The starting design was a 121-residue nanobody modelled against a transposase IS200-like domain-containing protein from the Terrabacteria group.

Target sequence: MARKARRVELEGVYHIRQFGSSSRKLFESKEDKFKFLELIKASKKKYGYKLYAYCLENDNAYHLVVYANGSDLSKIMKSLNIAYAMYIKSDQPIFKDRYKSVLIEDECVFERICEEIRCNKVNGSCFNSEIDICDHDNPFHAACKLCLKTTKEALERLEQIACAKSLKTHDLIKDKSLRNQLIVDFRKNSILSLKELGELFGGLSESSVCKILKLEK

Starting nanobody: EVQLVESGGGLVQPGGSLRLSCAASGSIFSDGPFAWYRQAPGKGRELVAGIAEDGGKLYADSVKGRFTISRDNAKNTLYLQMNSLRPEDTAVYYCAFVYDDDDDGNYEFYWGQGTLVTVSS

A model of the two together, with the target as the first chain:
């Protein structure tokens, strides 16, 4: 297959990994880390992208979870990395290679990656908790004017559905096929977390809910 | 090949102003980011101001609010407007072009010869 030029990444949510060189650490002080976060904050304002999680890993890498929001991801990343390189001004390369980007295709992968990044589960110690520069919406749920917004609203809706079928809520969720279809519908029509959906539908684990959502696609 | 020639340095009293210019040749000016650095006697070079391909600007904390970087693509010229100058601004000022030809994160710096700015009474 012939080689292709890098495609312009204007949409989608991406997990980005950038590694520092072997000749020096990417972040040699706390001041360097704070400067990099300052550059991200300015970059977000300039390009209008959304950042859902970040981690400055082992002083020699960074992770970002980004929605480009119509801006060119490669231009965003080039601008950020050049600004940091100008700040550091090293006689040696500060990056190992091009950043890596992986499309995050569904909410379950998104939640897992973000949790790993936020909880320092990404290869040892991470700097990710002192400054909150992240967006808190969910990019896999479109804004919904009539969306269920609370667990209370969702329970009331579930009770209405059960009543319409002349069932108790408990009996409704015992039917796995019906339960699974309702989980898919509620995900589409609410902003509840996957953990909250699991609790609503009989105490399912987040991983069980993720499995159900993937199989119903 | 990129060549950079700075001008506009000189002696100025504290509180005064200077405008530095950097004439660029080699026809890649509009595609690359530029920066001003300075080197005081006995110190390393430090970033003063940078300007990205898309016009985004970056300033050292010590000059923020006093210095303004700009460029004129029609003249292939980079500028540094320096206001409210202080004795600690005394340095050789260098124009730099920062280049990354294949997006691999390995940036090359192309430097001018420098122009001396002296701030003293």

All structures and binding outcomes described here were computed, not measured. Residues are numbered sequentially along each chain, without an antibody numbering scheme.

The nanobody lay against a largely helical surface rich in lysines. In CDR1, P33 rested on target I82. In CDR2, E53 paired with target K78, D54 formed a salt bridge with target K46 and a hydrogen bond to Y47, and L58 touched target A83. In CDR3, V98 met target M86, N106 met target P93, and Y107 spread over target N81, I82, A85 and F95. F109 joined framework residues Y37 and W111 around target K89. Binder Y37 and L47 also contacted target M86, while binder D61 sat near the like charge of target E38.

In trial 1, the L58F+N106K+Y107Q variant was predicted to perform far worse than the starting design, which remained the working design. The variant could not be placed reliably on the target, so its new contacts were unknown. Replacing the broad ring of binder Y107 with a polar amide may have cost packing, and K106 brought positive charge toward a basic surface, but the three effects could not be separated.

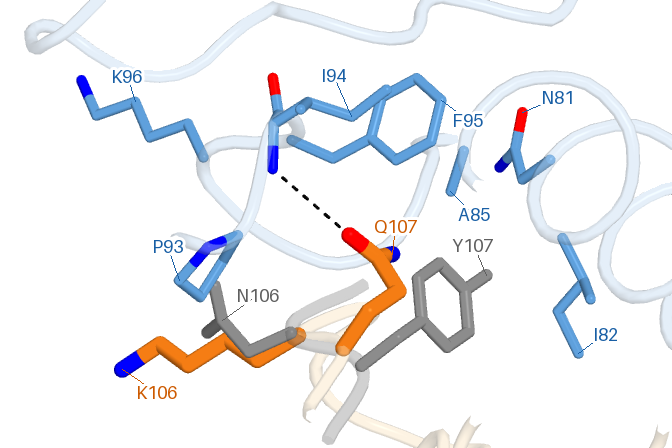
Y107Q and N106K are shown near target I82, A85, P93 and F95, with old side chains gray, new ones orange and target residues blue. Here and below, any dashes link polar atoms that lie close in one sampled model; the description keeps to bonds found in a majority of the models.

Once D54N+G105A was made in trial 2, the modelled interaction was severely undermined. Again no dependable binding arrangement emerged. Asparagine has roughly the shape of aspartate but lacks the charge that binder D54 had offered target K46. That loss was a plausible cause, although the added methyl at binder position 105, beside target F95, could also have contributed.

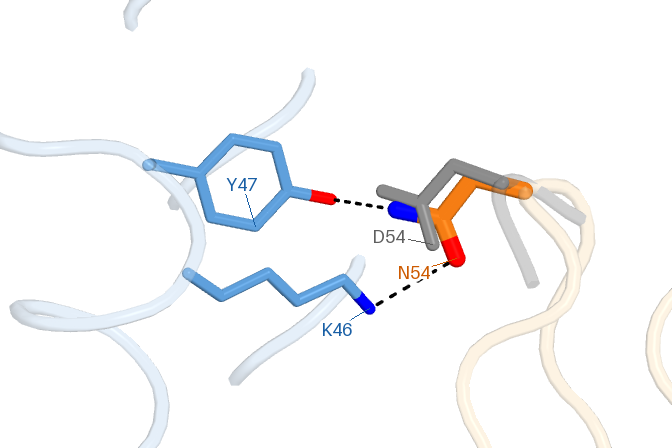
D54N is shown beside target K46 and Y47.

Trial 3 tested G105T, which roughly matched the working design in predicted binding. Glycine had only grazed target F95, whereas threonine lay against F95 and D97 and made a backbone-to-backbone hydrogen bond with target I94. Binder D103 also gained a salt bridge with target R98. The extra contacts brought no clear benefit, and the substitution was not kept.

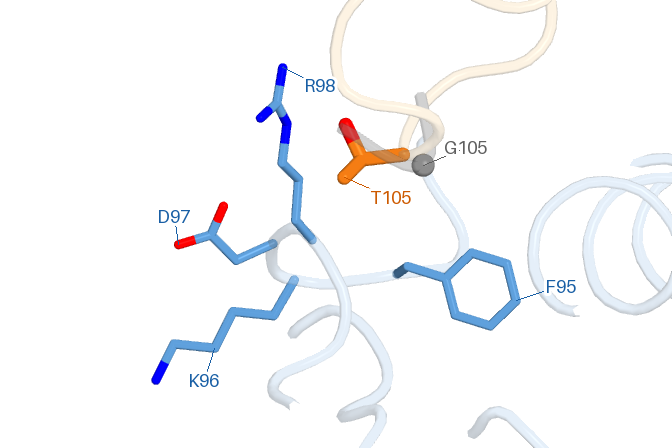
G105T is shown with target F95, K96, D97 and R98.

Trial 4 set P33N against the working design, and the predicted advantage went to the variant. Proline had contacted target I82, and asparagine reached both I82 and M86. Binder D54 meanwhile exchanged its salt bridge with target K46 for a backbone hydrogen bond to that residue and a hydrogen bond to target S79. Removing the rigid proline may have let the neighbouring loops settle differently. P33N was carried forward.

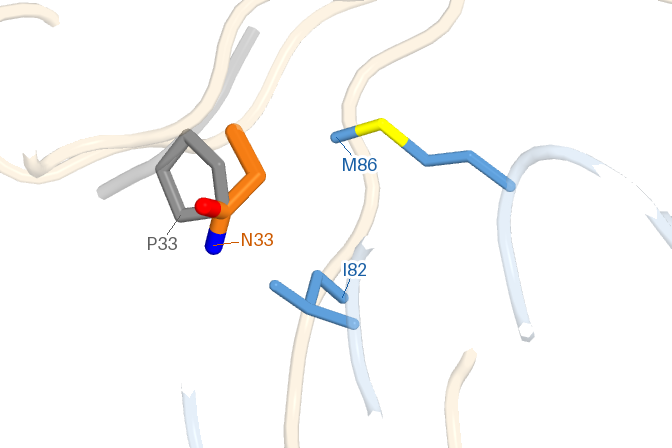
P33N is shown next to target I82 and M86.

In trial 5, the F109V variant was predicted to bind far worse than the working design. Phenylalanine had lain against target K89, while valine made no lasting contact with the target. Lysine has a long hydrocarbon stem that can rest on an aromatic ring, and valine was probably too short to reach it.

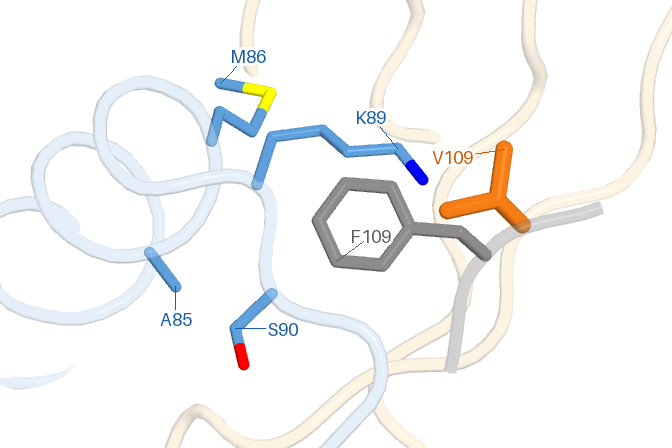
F109V is shown with target A85, M86, K89 and S90.

With N33M+D104Y+Y107W in trial 6, the computed interaction was greatly weakened. Binder N33 had contacted target I82 and M86, binder D104 had skirted target D97 and R98, and binder Y107 had covered target I82, A85 and F95. All three replacements were larger, so crowding was possible, but there was no trustworthy model of the complex in which to check it.

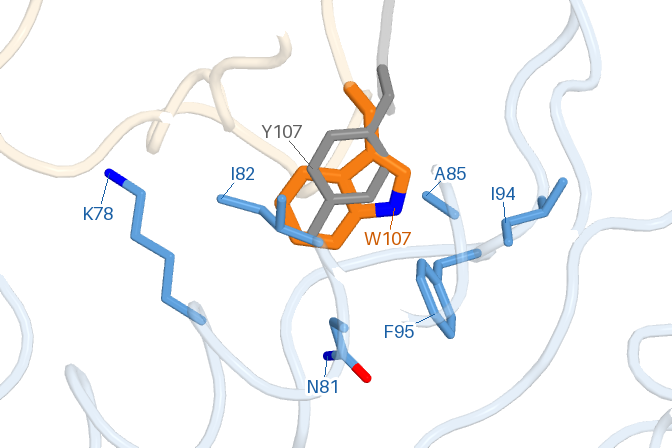
Y107W is shown among target N81, I82, A85 and F95.

Trial 7 introduced N33D+D102Y, which fell far short of the working design in predicted binding. Binder D33 kept target I82 but lost M86, and binder Y102 merely brushed target R98, where aspartate had made no stable contact. Binder L47 left target Y87, and binder D54 reverted from a backbone hydrogen bond to a salt bridge with target K46. A charge beside hydrophobic target I82 may have been costly to desolvate, although neither substitution was tested alone.

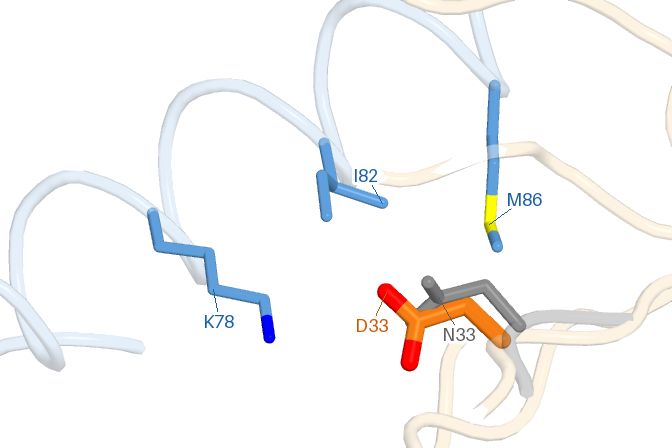
N33D is shown near target K78, I82 and M86.

Trial 8 compared F109L with the working design, and the prediction strongly favored the working design. Leucine still touched target K89. Elsewhere, hydrogen bonds from binder D54 to target S79 and from binder Y59 to target K35 disappeared, while other contacts formed, including the salt bridge from binder D54 to target K46. Together with the valine result, this suggested that hydrophobic contact alone was insufficient and that the flat aromatic ring helped seat the nanobody.

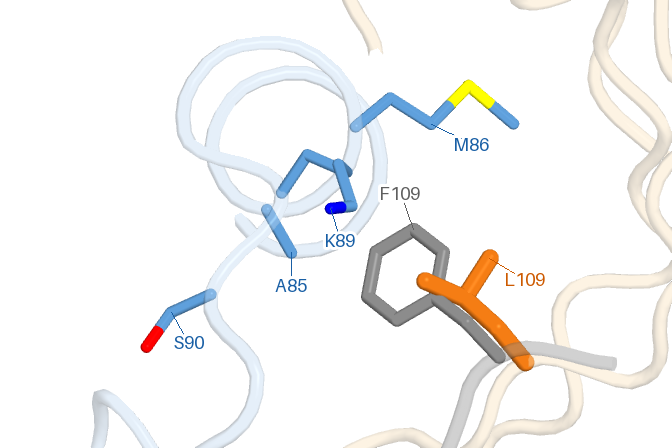
F109L is shown with target A85, M86, K89 and S90.

In trial 9, the A52L+G105L variant was predicted to perform better than the working design. Binder A52 had scarcely reached target I82 and M86, whereas leucine settled against A83 and M86. At binder position 105, a glancing contact with target F95 became packing against F95, D97 and R98. Both leucines appeared to fill unused space, although threonine had already shown that more contact at 105 need not help. Neither could be credited separately, and both were kept.

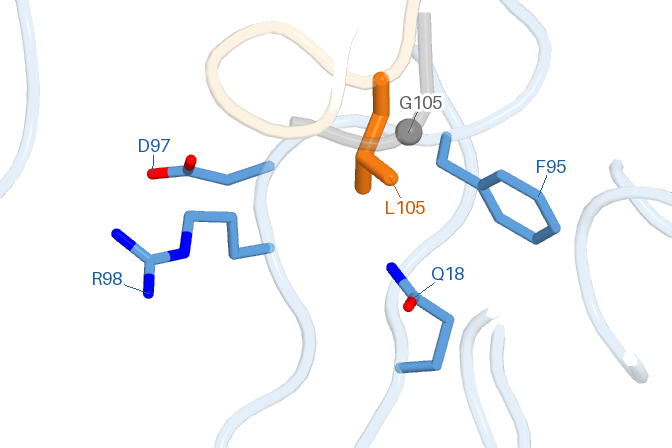
G105L is shown beside target F95, D97 and R98.

Once L52R+D54E+L58S was made in trial 10, the expected interaction was much weaker. Binder R52 hydrogen-bonded to target S79 and touched I82 and A83, but gave up M86. Binder E54 kept the hydrogen bonds to target Y47 and S79 but lost the backbone bond to K46. Binder S58 hardly reached target L39 and A83, which leucine had covered, and binder D61 lost a salt bridge with target K35. The new polar contact apparently could not offset these combined losses.

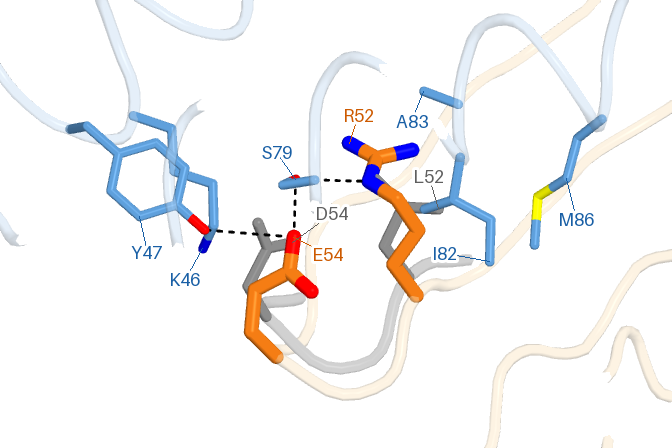
L52R and D54E are shown with target K46, Y47, S79, A83 and M86.

Trial 11 tested V98Y+D103W+Y107I, which underperformed the working design by a wide predicted margin. Binder W103 reached target S74, K78 and R98, where aspartate had made only marginal contacts. However, binder Y98 kept target M86 and lost I82, while binder I107 kept target I82 and lost A85 and F95. CDR2 also lost contacts with target K35, L39 and Y47. The bulky additions may have shifted the whole binder, though no single substitution could be blamed.

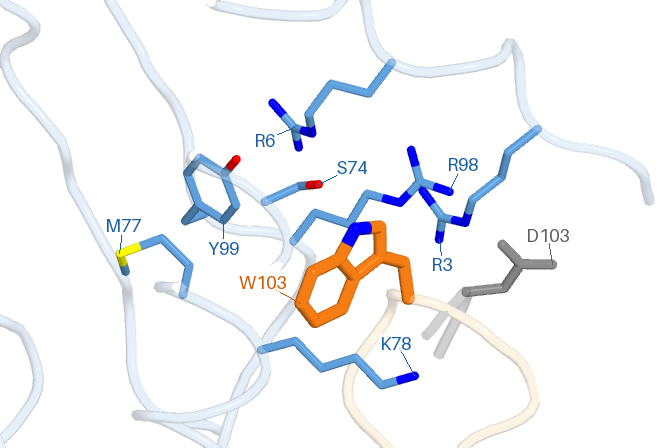
D103W is shown near target R3, S74, K78 and R98.

Trial 12 weighed L58R against the working design, and the working design held the predicted advantage. Arginine retained the contact with target L39 but lost A83, and the salt bridge between binder D61 and target K35 disappeared. A compact nonpolar side chain probably suited this hydrophobic patch better than a long, positively charged one.

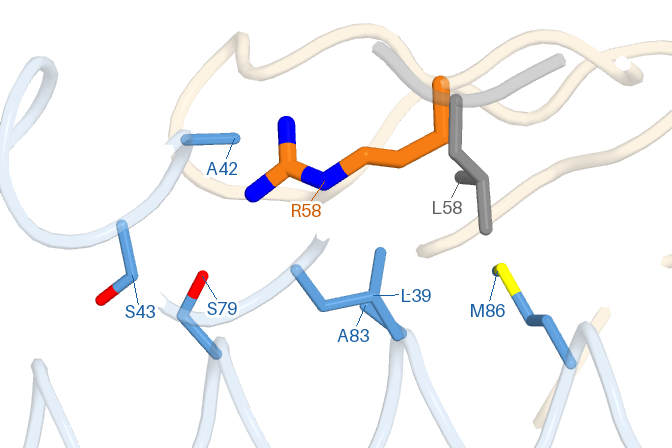
L58R is shown with target L39, A42, S43 and A83.

In trial 13, the Y107R variant was predicted to bind worse than the working design. Tyrosine had covered target I82, A85 and F95, and arginine kept only I82. Binder D103 gained a salt bridge with target R3 as binder D61 lost its own with target K35. The likely difficulty was a charged side chain that left part of a nonpolar surface uncovered.

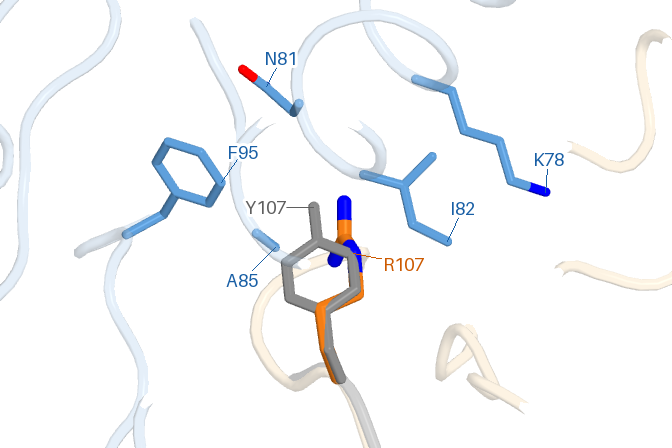
Y107R is shown among target K78, I82, A85 and F95.

With D54Y in trial 14, the modelled interaction was weakened. Tyrosine preserved the backbone hydrogen bond to target K46 and touched target K75, but lost the packing on K46 and Y47 and the hydrogen bonds to Y47 and S79. The short carboxylate seemed to fit this polar site in a way the large ring could not.

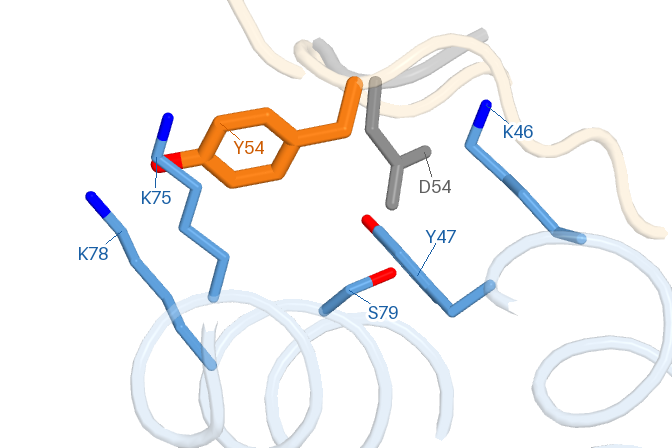
D54Y is shown with target K46, Y47, K75 and S79.

Trial 15 introduced G56I+D104G+Y107L, which outperformed the working design in predicted binding. Binder I56 lay against target S43 and K46, where glycine had only brushed K46. Binder G104 came lightly against target I82, A85 and F95, whereas aspartate had had no steady partner. Binder L107 kept only target A85 from the tyrosine's contacts. Elsewhere, binder D102 and D103 formed salt bridges with target R98, binder L52 gained target I82 as N33 lost it, and binder D54 stopped packing against target K46. A more flexible CDR3 may have turned its acidic residues toward the target, but the gain belonged to the set, and all three substitutions were kept.

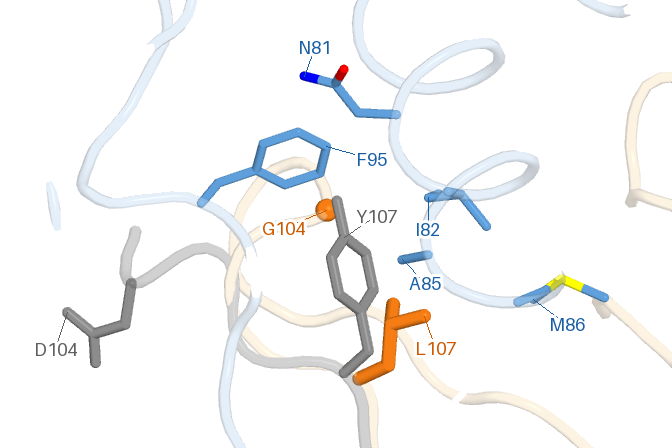
Y107L and D104G are shown near target N81, I82, A85 and F95.

The best design overall carried P33N+A52L+G56I+D104G+G105L+Y107L. It was predicted to bind far better than the starting nanobody, and its interface was modelled with confidence.

Final nanobody: EVQLVESGGGLVQPGGSLRLSCAASGSIFSDGNFAWYRQAPGKGRELVAGILEDGIKLYADSVKGRFTISRDNAKNTLYLQMNSLRPEDTAVYYCAFVYDDDDGLNLEFYWGQGTLVTVSS

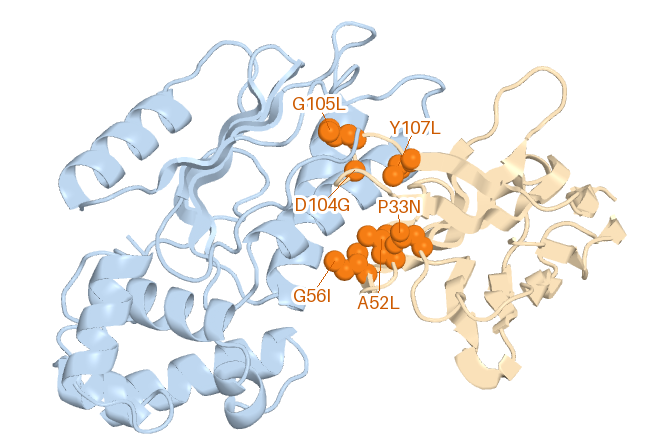
The whole final complex is shown with the target pale blue, the binder pale orange and the side chains that differ from the start as orange spheres.

Taken together, the predictions favored a binder with a nonpolar centre and acidic edges. Binder L47, L52, L58, V98 and L107 covered the helical patch formed by target L39, I82, A83, A85, M86 and Y87. Binder Y37, F109 and W111 gathered around target K89, and the case for a ring at 109 was especially clear because both aliphatic replacements were very costly on their own. Aspartate was favored at binder position 54, where it hydrogen-bonded to target Y47 and S79. Binder D61, D100, D102 and D103 supplied negative charge for target K35, K78, R3 and R98. Asparagine helped at binder position 33, while aliphatic side chains at 52, 56, 105 and 107 and glycine at 104 were favored only as parts of sets.

The predictions argued against arginine at binder positions 58 and 107, tyrosine at 54, and valine or leucine at 109. Every set that put new bulky aromatic residues into CDR3 also fared poorly. Added contacts alone were an unreliable guide, and the favored designs extended the interface while preserving the aromatic cluster at target K89 and the hydrogen bonds of binder D54.